Designing a minibinder for the actin-binding Rho-activating protein of Caenorhabditis

Target sequence: MSVMCAPSKDSSEYGRPKPGTLTEMRAKKAAAHVAREMLTLCEVVEDYGKREGEDGPIRITFGRLFGIYVNISDKVVGTLLRARKHKMVDFEGEMLFQKRDDHVIITLLLEGAELKTAIREHAAANPKD

Starting binder sequence: QDVFDELDDDLKSYVLAAKDFAEKVLGKKVELDITLFYDGNDAILDADMSIDGVKVGSFEIFPDLDDPDKVTILINFFKNGNFITLRLQ

Here is the predicted structure of the unmutated complex.
Amino acid sequence: MSVMCAPSKDSSEYGRPKPGTLTEMRAKKAAAHVAREMLTLCEVVEDYGKREGEDGPIRITFGRLFGIYVNISDKVVGTLLRARKHKMVDFEGEMLFQKRDDHVIITLLLEGAELKTAIREHAAANPKD
Amino acid sequence: QDVFDELDDDLKSYVLAAKDFAEKVLGKKVELDITLFYDGNDAILDADMSIDGVKVGSFEIFPDLDDPDKVTILINFFKNGNFITLRLQ
């Protein structure tokens, strides 16, 4: 008998809960949370960063942003990585480590009216609890 | 409900690996509060770590941004302000 009970492991199924479970329902509700965290990050950078020149982008160092985030979330690095993937911020380097990368510049790409619109659309699509 | 019990086997093994590493560093057993999120089709697992009800850190597990066959584990030790990043290859 050569029955292979291969695990149903597939990279396309990684981390995905079974359809219809309470875990799937919680994960879908929590998906708005990740998007909101990235938008909050943009708001924080807009509020505390400095515009480069008259028409340049808003920038902040990672070290200063990390310090601000002490009172917001201890997952700022994960949020920064995802926000960069979504073209909401930009910064150099594969990873950001406290101390080593404090000097790294975070550049805001989503700001002003476009940011406010994104926040409004997110809120409309994901009513609070 | 215990989110851990509903995770696929690979994600369970990553959670246990991160927990074991953190416990080795802290010298104490930790309790986890696990939340699962999505960024598009990518699952992101966040876990708060506590000892006797006091938060001591957290970790995140998500598909690597450069290699979809790998995961990134970020571990944060709240009390010391240190970040440790692990990549499972």

The site combines helical stretches of the target with the loops around Y14, D74 and M95. It offers nonpolar side chains such as V34, F66 and V77 among charged ones such as R26, K75 and R82, and the binder meets it mostly with its strands. Every structure and outcome here is a computed prediction, and none comes from an experiment. Mutations are always in the binder, and each mutant is built on and compared with the incumbent, the best design so far.

1. What follows from L to K at position 36, N to Y at 41 and V to R at 71? Prediction: predicted binding is greatly reduced. In the starting binder, L36 on the first strand rests against target P17, while N41 and V71 graze target R16 and Y14. The mutant has no reliable placement. Added positive charge may suit this arginine-bearing loop poorly, but no single mutation can be blamed.

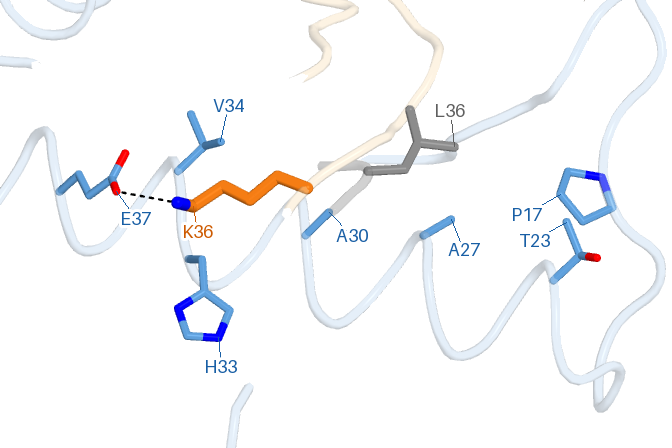
L to K at 36 near target P17, A30 and V34, with the old side chain gray, the new one orange and target residues blue. Only one of the repeated predictions is pictured each time, with dashes for its possible hydrogen bonds; the discussion ignores those that don't recur across predictions.

2. How does T to D at position 35 fare? Prediction: predicted binding is improved, and this mutant becomes the incumbent. Neither side chain at this first-strand position holds a steady contact, so local contacts do not explain the gain. The binder shifts, bringing its Y38, F62 and R87 against target A30, L81 and M95, respectively, while Y38 leaves target R16 and P17.

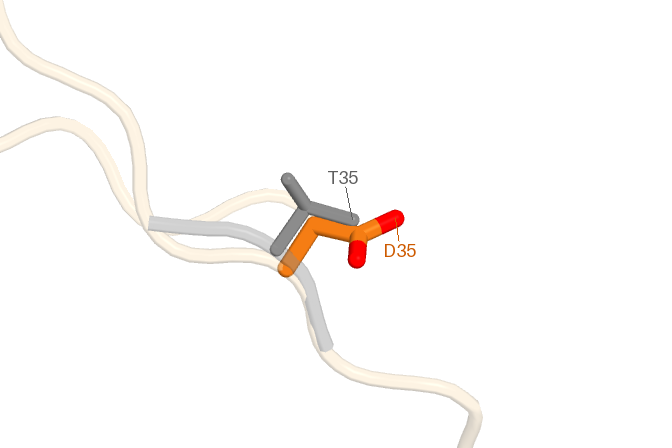
T to D at 35, with no target residue near enough to draw.

3. What about L to K at position 36, F to S at 62 and F to L at 78? Prediction: there is a large reduction in predicted binding. The incumbent's L36 skims target A30, and its F62 and F78, on the third and fourth strands, lie against target L81 and D74. Again no dependable pose emerges. Lost aromatic bulk could be responsible, as could K36, which mutant 1 shares.

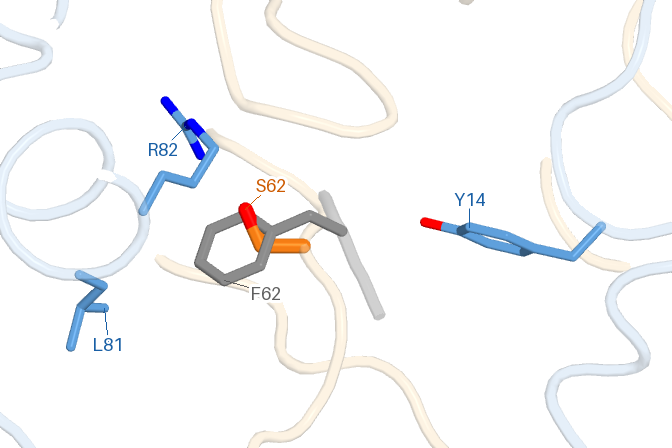
F to S at 62, overlaid on the incumbent's pose, with target Y14, L81 and R82.

4. What comes of F to W at position 59, L to A at 88 and Q to I at 89? Prediction: predicted binding is reduced. Third-strand position 59 only brushes target K75 with either ring, and the tail positions have no lasting contacts before or after. The pose moves, with binder D39 leaving target V34 and Y38 reaching target A27, but the cause of the loss is unclear.

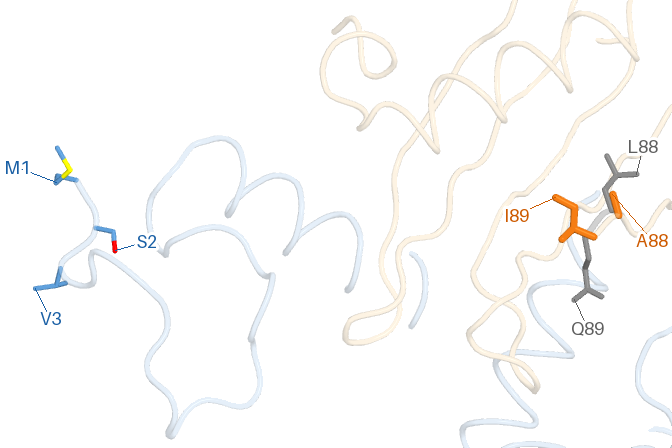
L to A at 88 and Q to I at 89, with target M1, S2 and V3.

5. What is the effect of D to S at position 69, F to L at 83 and R to P at 87? Prediction: the mutant leaves predicted binding essentially unchanged and is not kept. Loop position 69 stays off the interface. On the fifth strand, leucine reproduces phenylalanine's contacts with target F66, V70 and D74. Proline gives up arginine's salt bridge to target E94 but still meets M95 and F97, suggesting that the bridge is dispensable or offset as the pose shifts.

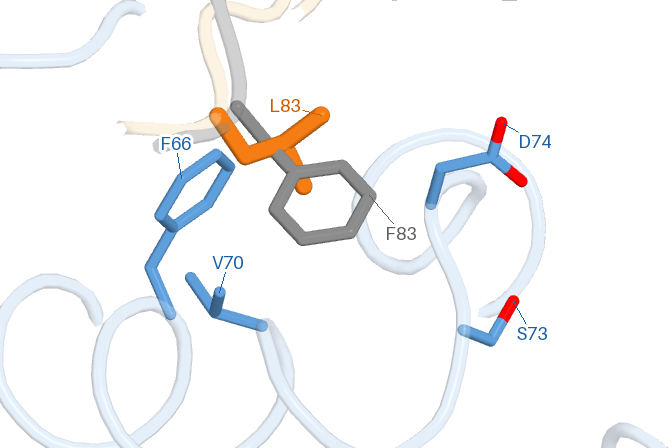
F to L at 83, the old binder overlaid on the new pose, with target F66, V70 and D74.

6. How do F to V at position 21 and L to F at 65 compare with the incumbent? Prediction: predicted binding is about the same, so the incumbent stays. Helix position 21 has no regular target contact in either form. The larger loop residue at 65 extends its reach from target L81 to R82 and K85, but binder F62 loses L81, so the packing may simply be traded. Target R82 also swaps salt-bridge partners, from binder E60 to D39.

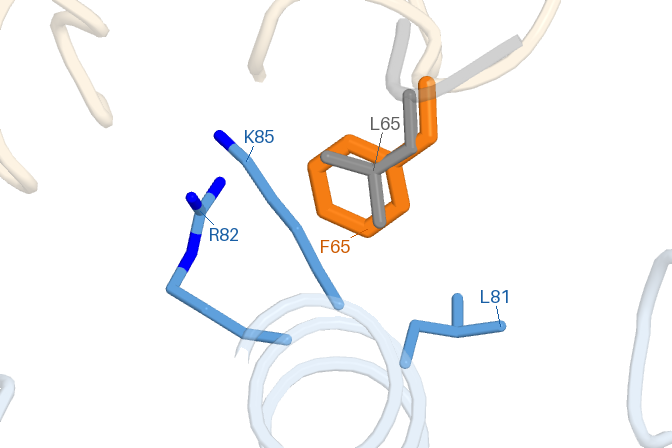
L to F at 65, with target L81, R82 and K85.

7. What happens with F to L at position 37, E to D at 60 and R to H at 87? Prediction: predicted binding is sharply reduced. First-strand L37 still touches target A30, H33 and V34, though with less bulk. The shorter acid at 60 loses its salt bridge to target R82, and H87 loses the one to target E94. Mutants 6 and 5 each shed one of these bridges without net cost, so the smaller residue at 37 or the combination may matter.

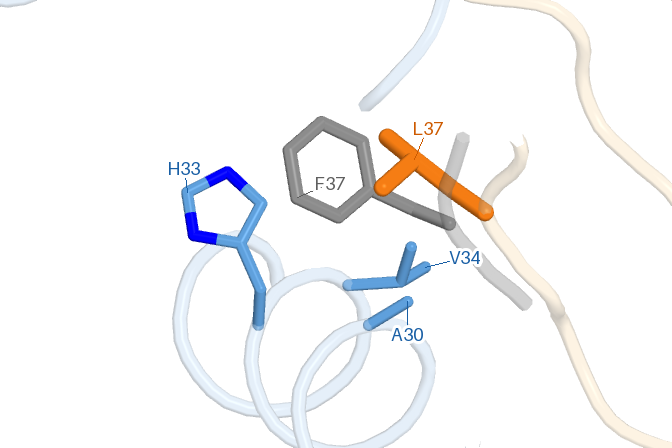
F to L at 37, with target A30, H33 and V34.

8. Where do D to G at position 2, P to I at 63 and F to V at 77 lead? Prediction: this set improves predicted binding and is carried forward. Position 63, on the third strand, loses its contact with target K9, and the other positions have no steady contact either way. The benefit is probably indirect: the binder repositions so that its D33 forms a salt bridge with target R26 and its D35 lies against that arginine.

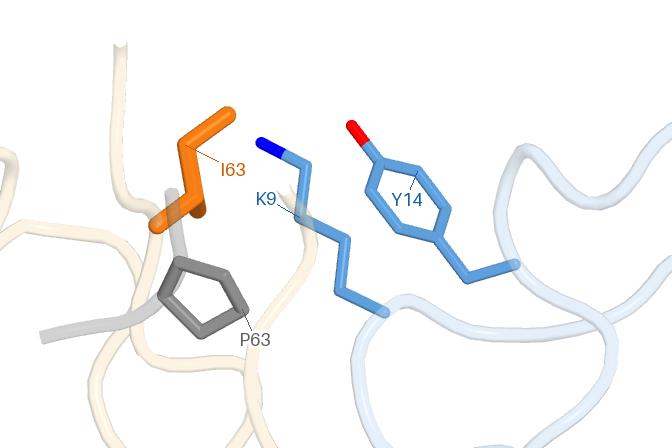
P to I at 63, with target K9 and Y14.

9. What results from D to S at position 8, F to L at 83 and T to V at 85? Prediction: predicted binding is improved, and all these mutations are kept. Loop residue 8 goes from skimming target Y14 and G15 to touching E13. Binder L83 keeps target D74 and adds F66 and a backbone hydrogen bond to Q98. Binder V85 keeps target V77 and also reaches F66. Replacing a hydroxyl with a methyl plausibly suits this nonpolar patch, though the credit cannot be divided.

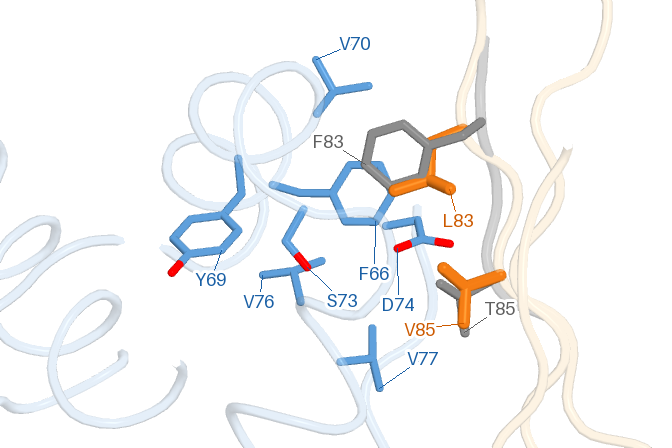
F to L at 83 and T to V at 85, with target F66, D74 and V77.

10. What do D to I at position 46 and K to R at 55 do? Prediction: the pair gives improved predicted binding and becomes the incumbent. On the second strand, D46 hardly meets target V34 and K75, whereas isoleucine packs against K75, perhaps using the lysine's hydrocarbon stem. Third-strand R55 preserves the salt bridge to target D74, although it sits near the like charge of K75. Binder S58 and F62 gain contact with target K75 and R82, respectively.

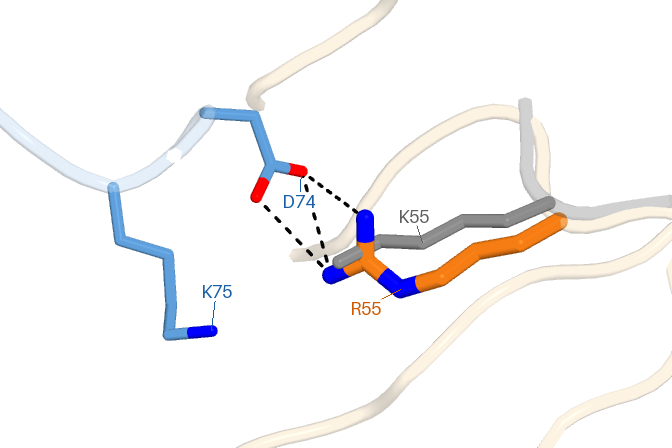
K to R at 55, with target D74 and K75.

11. How does D to W at position 39 turn out? Prediction: predicted binding is reduced. The first-strand aspartate makes a salt bridge to target R82 and a hydrogen bond to H86. Tryptophan retains a bond to H86 and adds packing with target A31, A35 and M38, but cannot pair with the arginine. The pose shifts, and binder D33 and D35 lose their bridges to target R26. The extra surface apparently fails to repay the lost charge pairs.

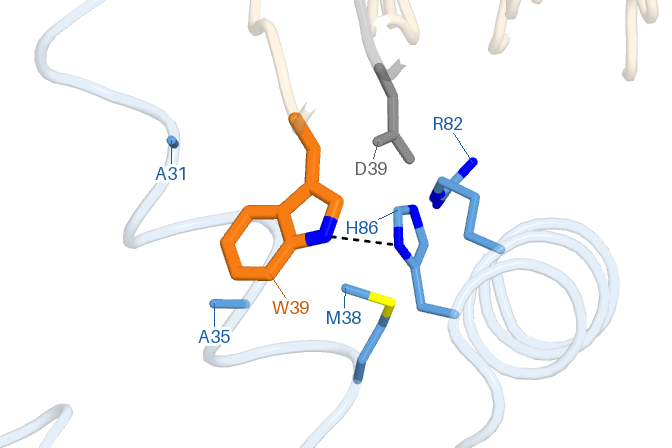
D to W at 39, with target A31, A35, M38, R82 and H86.

12. What about I to N at position 34, R to Y at 55 and L to M at 65? Prediction: a reduction in predicted binding follows. First-strand position 34 loses its backbone hydrogen bond to target R26, and binder D33 loses its salt bridge there. Y55 meets target D74 through a hydrogen bond and packing instead of charge, while M65 keeps target Y14 and adds G15. A looser hold on R26 is a plausible but unisolated cause.

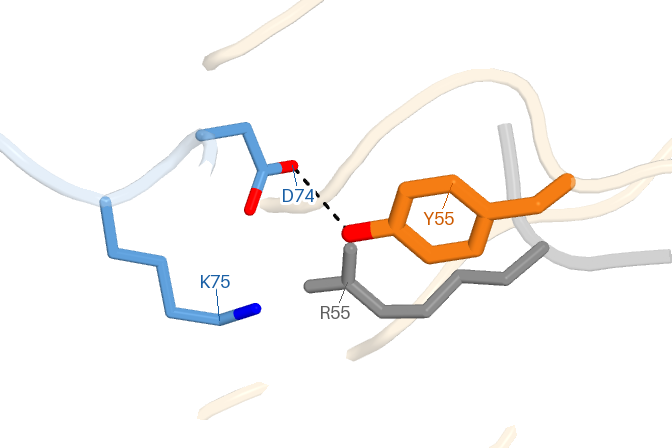
R to Y at 55, with target D74 and K75.

13. What follows from I to E at position 34, I to W at 44 and N to L at 76? Prediction: predicted binding is heavily reduced. Binder E34 only grazes target R26, without the backbone bond. Second-strand W44 adds target L81 to its R82 contact, and fourth-strand L76 stays against target D74. Binder D39 and D42 both lose their salt bridges to R82, possibly crowded out by the tryptophan, although the other mutations may contribute.

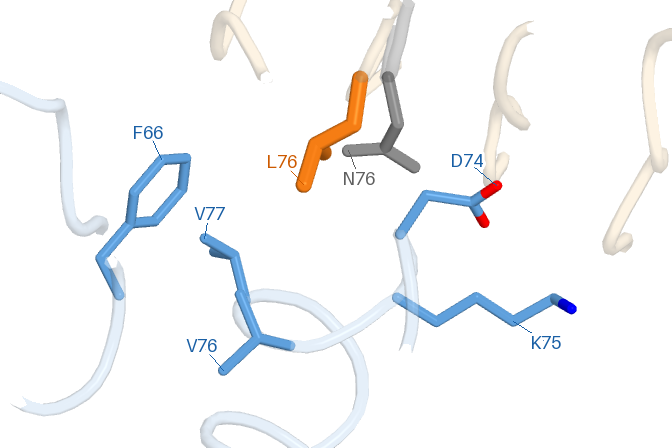
N to L at 76, with target F66, D74, K75 and V77.

14. What is the effect of L to V at position 83? Prediction: predicted binding is effectively unchanged, and leucine stays. Valine keeps target F66 and D74, adding V70 and a backbone hydrogen bond to Q98, while binder F62 slips off target R82. This position seems to accept nonpolar side chains of several sizes.

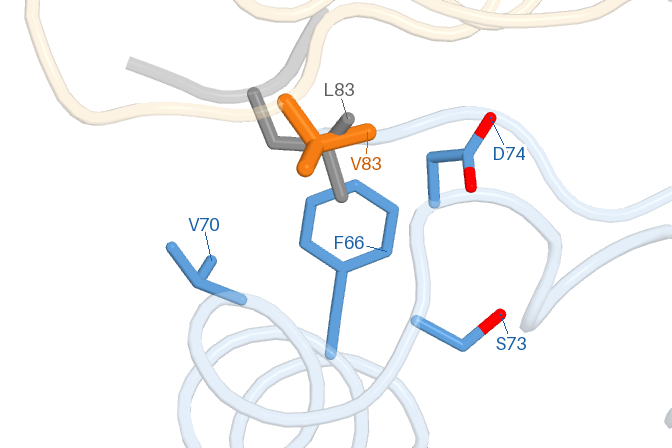
L to V at 83, with target F66, V70 and D74.

15. How do S to P at position 8 and E to K at 60 fare? Prediction: together they leave predicted binding much reduced. Proline keeps serine's contact with target Y14 and adds G15. K60 still touches target K75 and gains a salt bridge to target E37, but binder I46 and S58 lose K75, and F62 loses target G78. A positive charge beside K75 may unsettle this packing, though proline's stiffness could also matter.

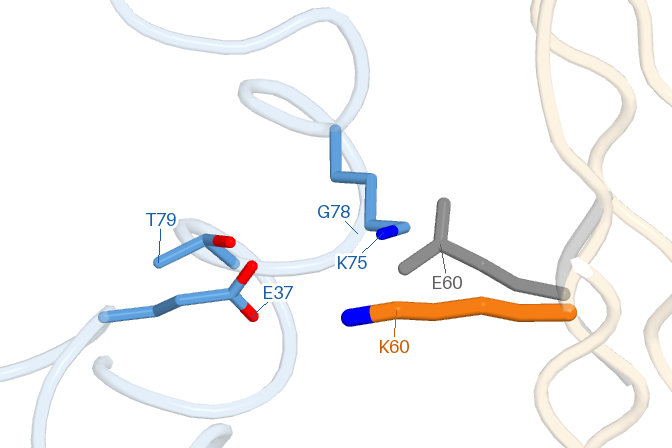
E to K at 60, with target E37, K75 and G78.

16. What happens with R to E at position 87? Prediction: there is no appreciable change in predicted binding, and arginine stays. In this incumbent, R87 lies against target F97 with no bridge to E94, and glutamate makes the same contact. Charge appears to matter little here.

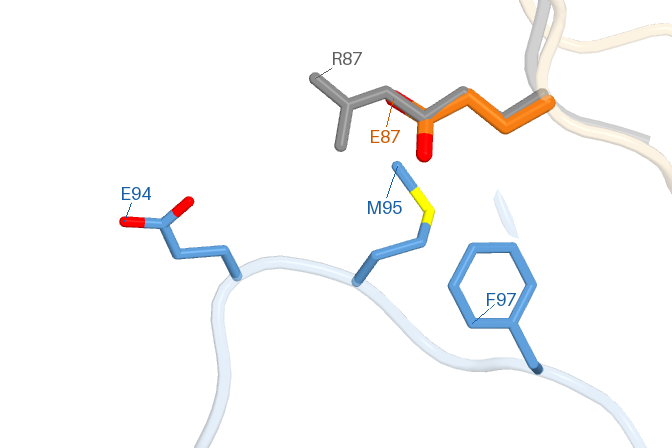
R to E at 87, with target E94, M95 and F97.

17. What comes of R to N at position 55? Prediction: predicted binding is roughly unchanged, so the incumbent stands. Asparagine loses the salt bridge to target D74 but also removes the like charge near K75, which regains a bridge to binder D48. These effects may cancel, hinting that I46 matters more than R55 in mutant 10.

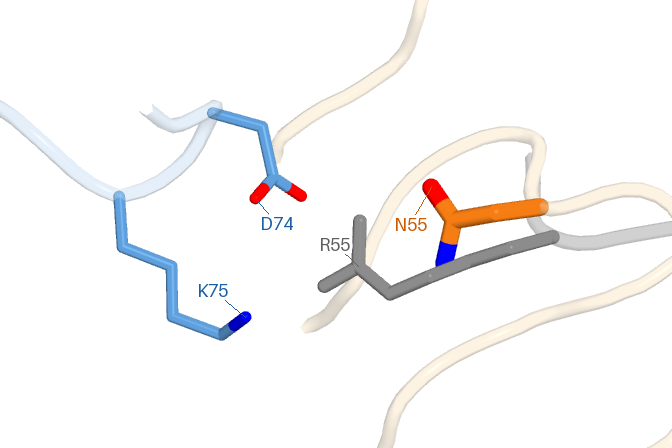
R to N at 55, with target D74 and K75.

18. How does N to Q at position 76 turn out? Prediction: predicted binding is greatly reduced. Asparagine rests against target D74. The longer glutamine also reaches target K75 and hydrogen bonds to the backbone of target V77 and G78. Elsewhere, binder D39 loses its bridge to target R82 and Y38 its bond to the backbone of target Y14. The added length may disturb the wider fit, and mutant 13, with leucine here, loses the same D39 bridge.

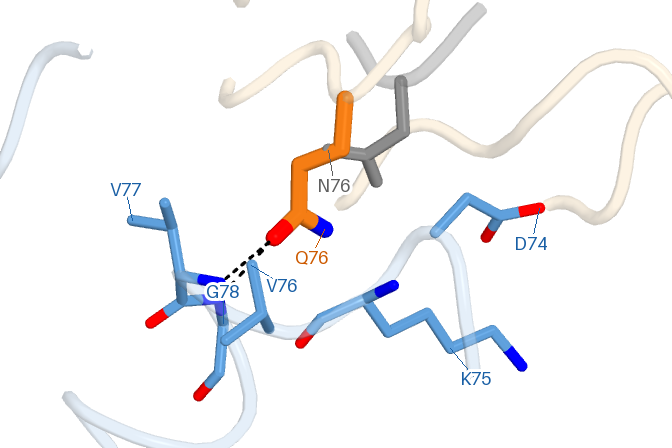
N to Q at 76, with target D74, K75, V77 and G78.

The best design overall is mutant 10, which also carries the mutations of mutants 2, 8 and 9. Its predicted binding is greatly improved over the start, and its interface is modelled with confidence.

Final binder sequence: QGVFDELSDDLKSYVLAAKDFAEKVLGKKVELDIDLFYDGNDAILIADMSIDGVRVGSFEIFIDLDDPDKVTILINVFKNGNLIVLRLQ

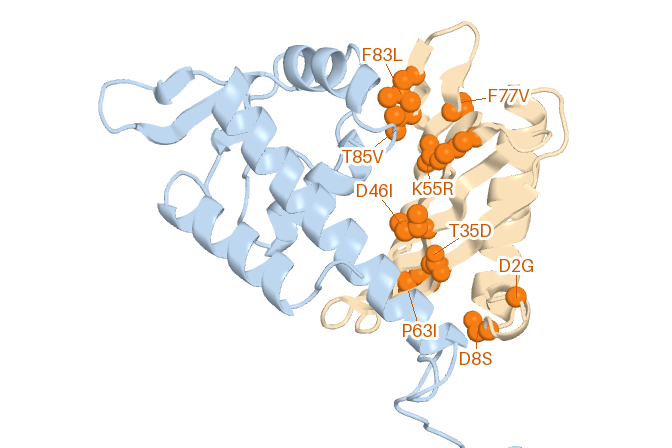
The final complex, with the target pale blue, the binder pale orange and side chains that differ from the start as orange spheres.

The predictions favor acidic side chains at binder positions 33 and 35, facing target R26, and at 39 and 42, facing target R82, K85 and H86. They also favor nonpolar packing: binder F37 on the helix bearing target A30 and V34, I46 on target K75, I44 and F62 on target R82, and L83 and V85 on target F66. Binder I34 supplies a backbone bond to target R26, and N76 fits against target D74. Support for many of these comes from contacts or grouped mutations. Position 83 accepts valine as well as leucine, and neither 55 nor 87 needs a positive charge.

The clearest things to avoid are tryptophan at 39 and glutamine at 76, each of which adds contacts yet reduces predicted binding. Lysine at 36 or 60, polar residues at 34, tryptophan at 44 and smaller residues at 37, 62 or 78 are also suspect, though they appear only alongside other mutations.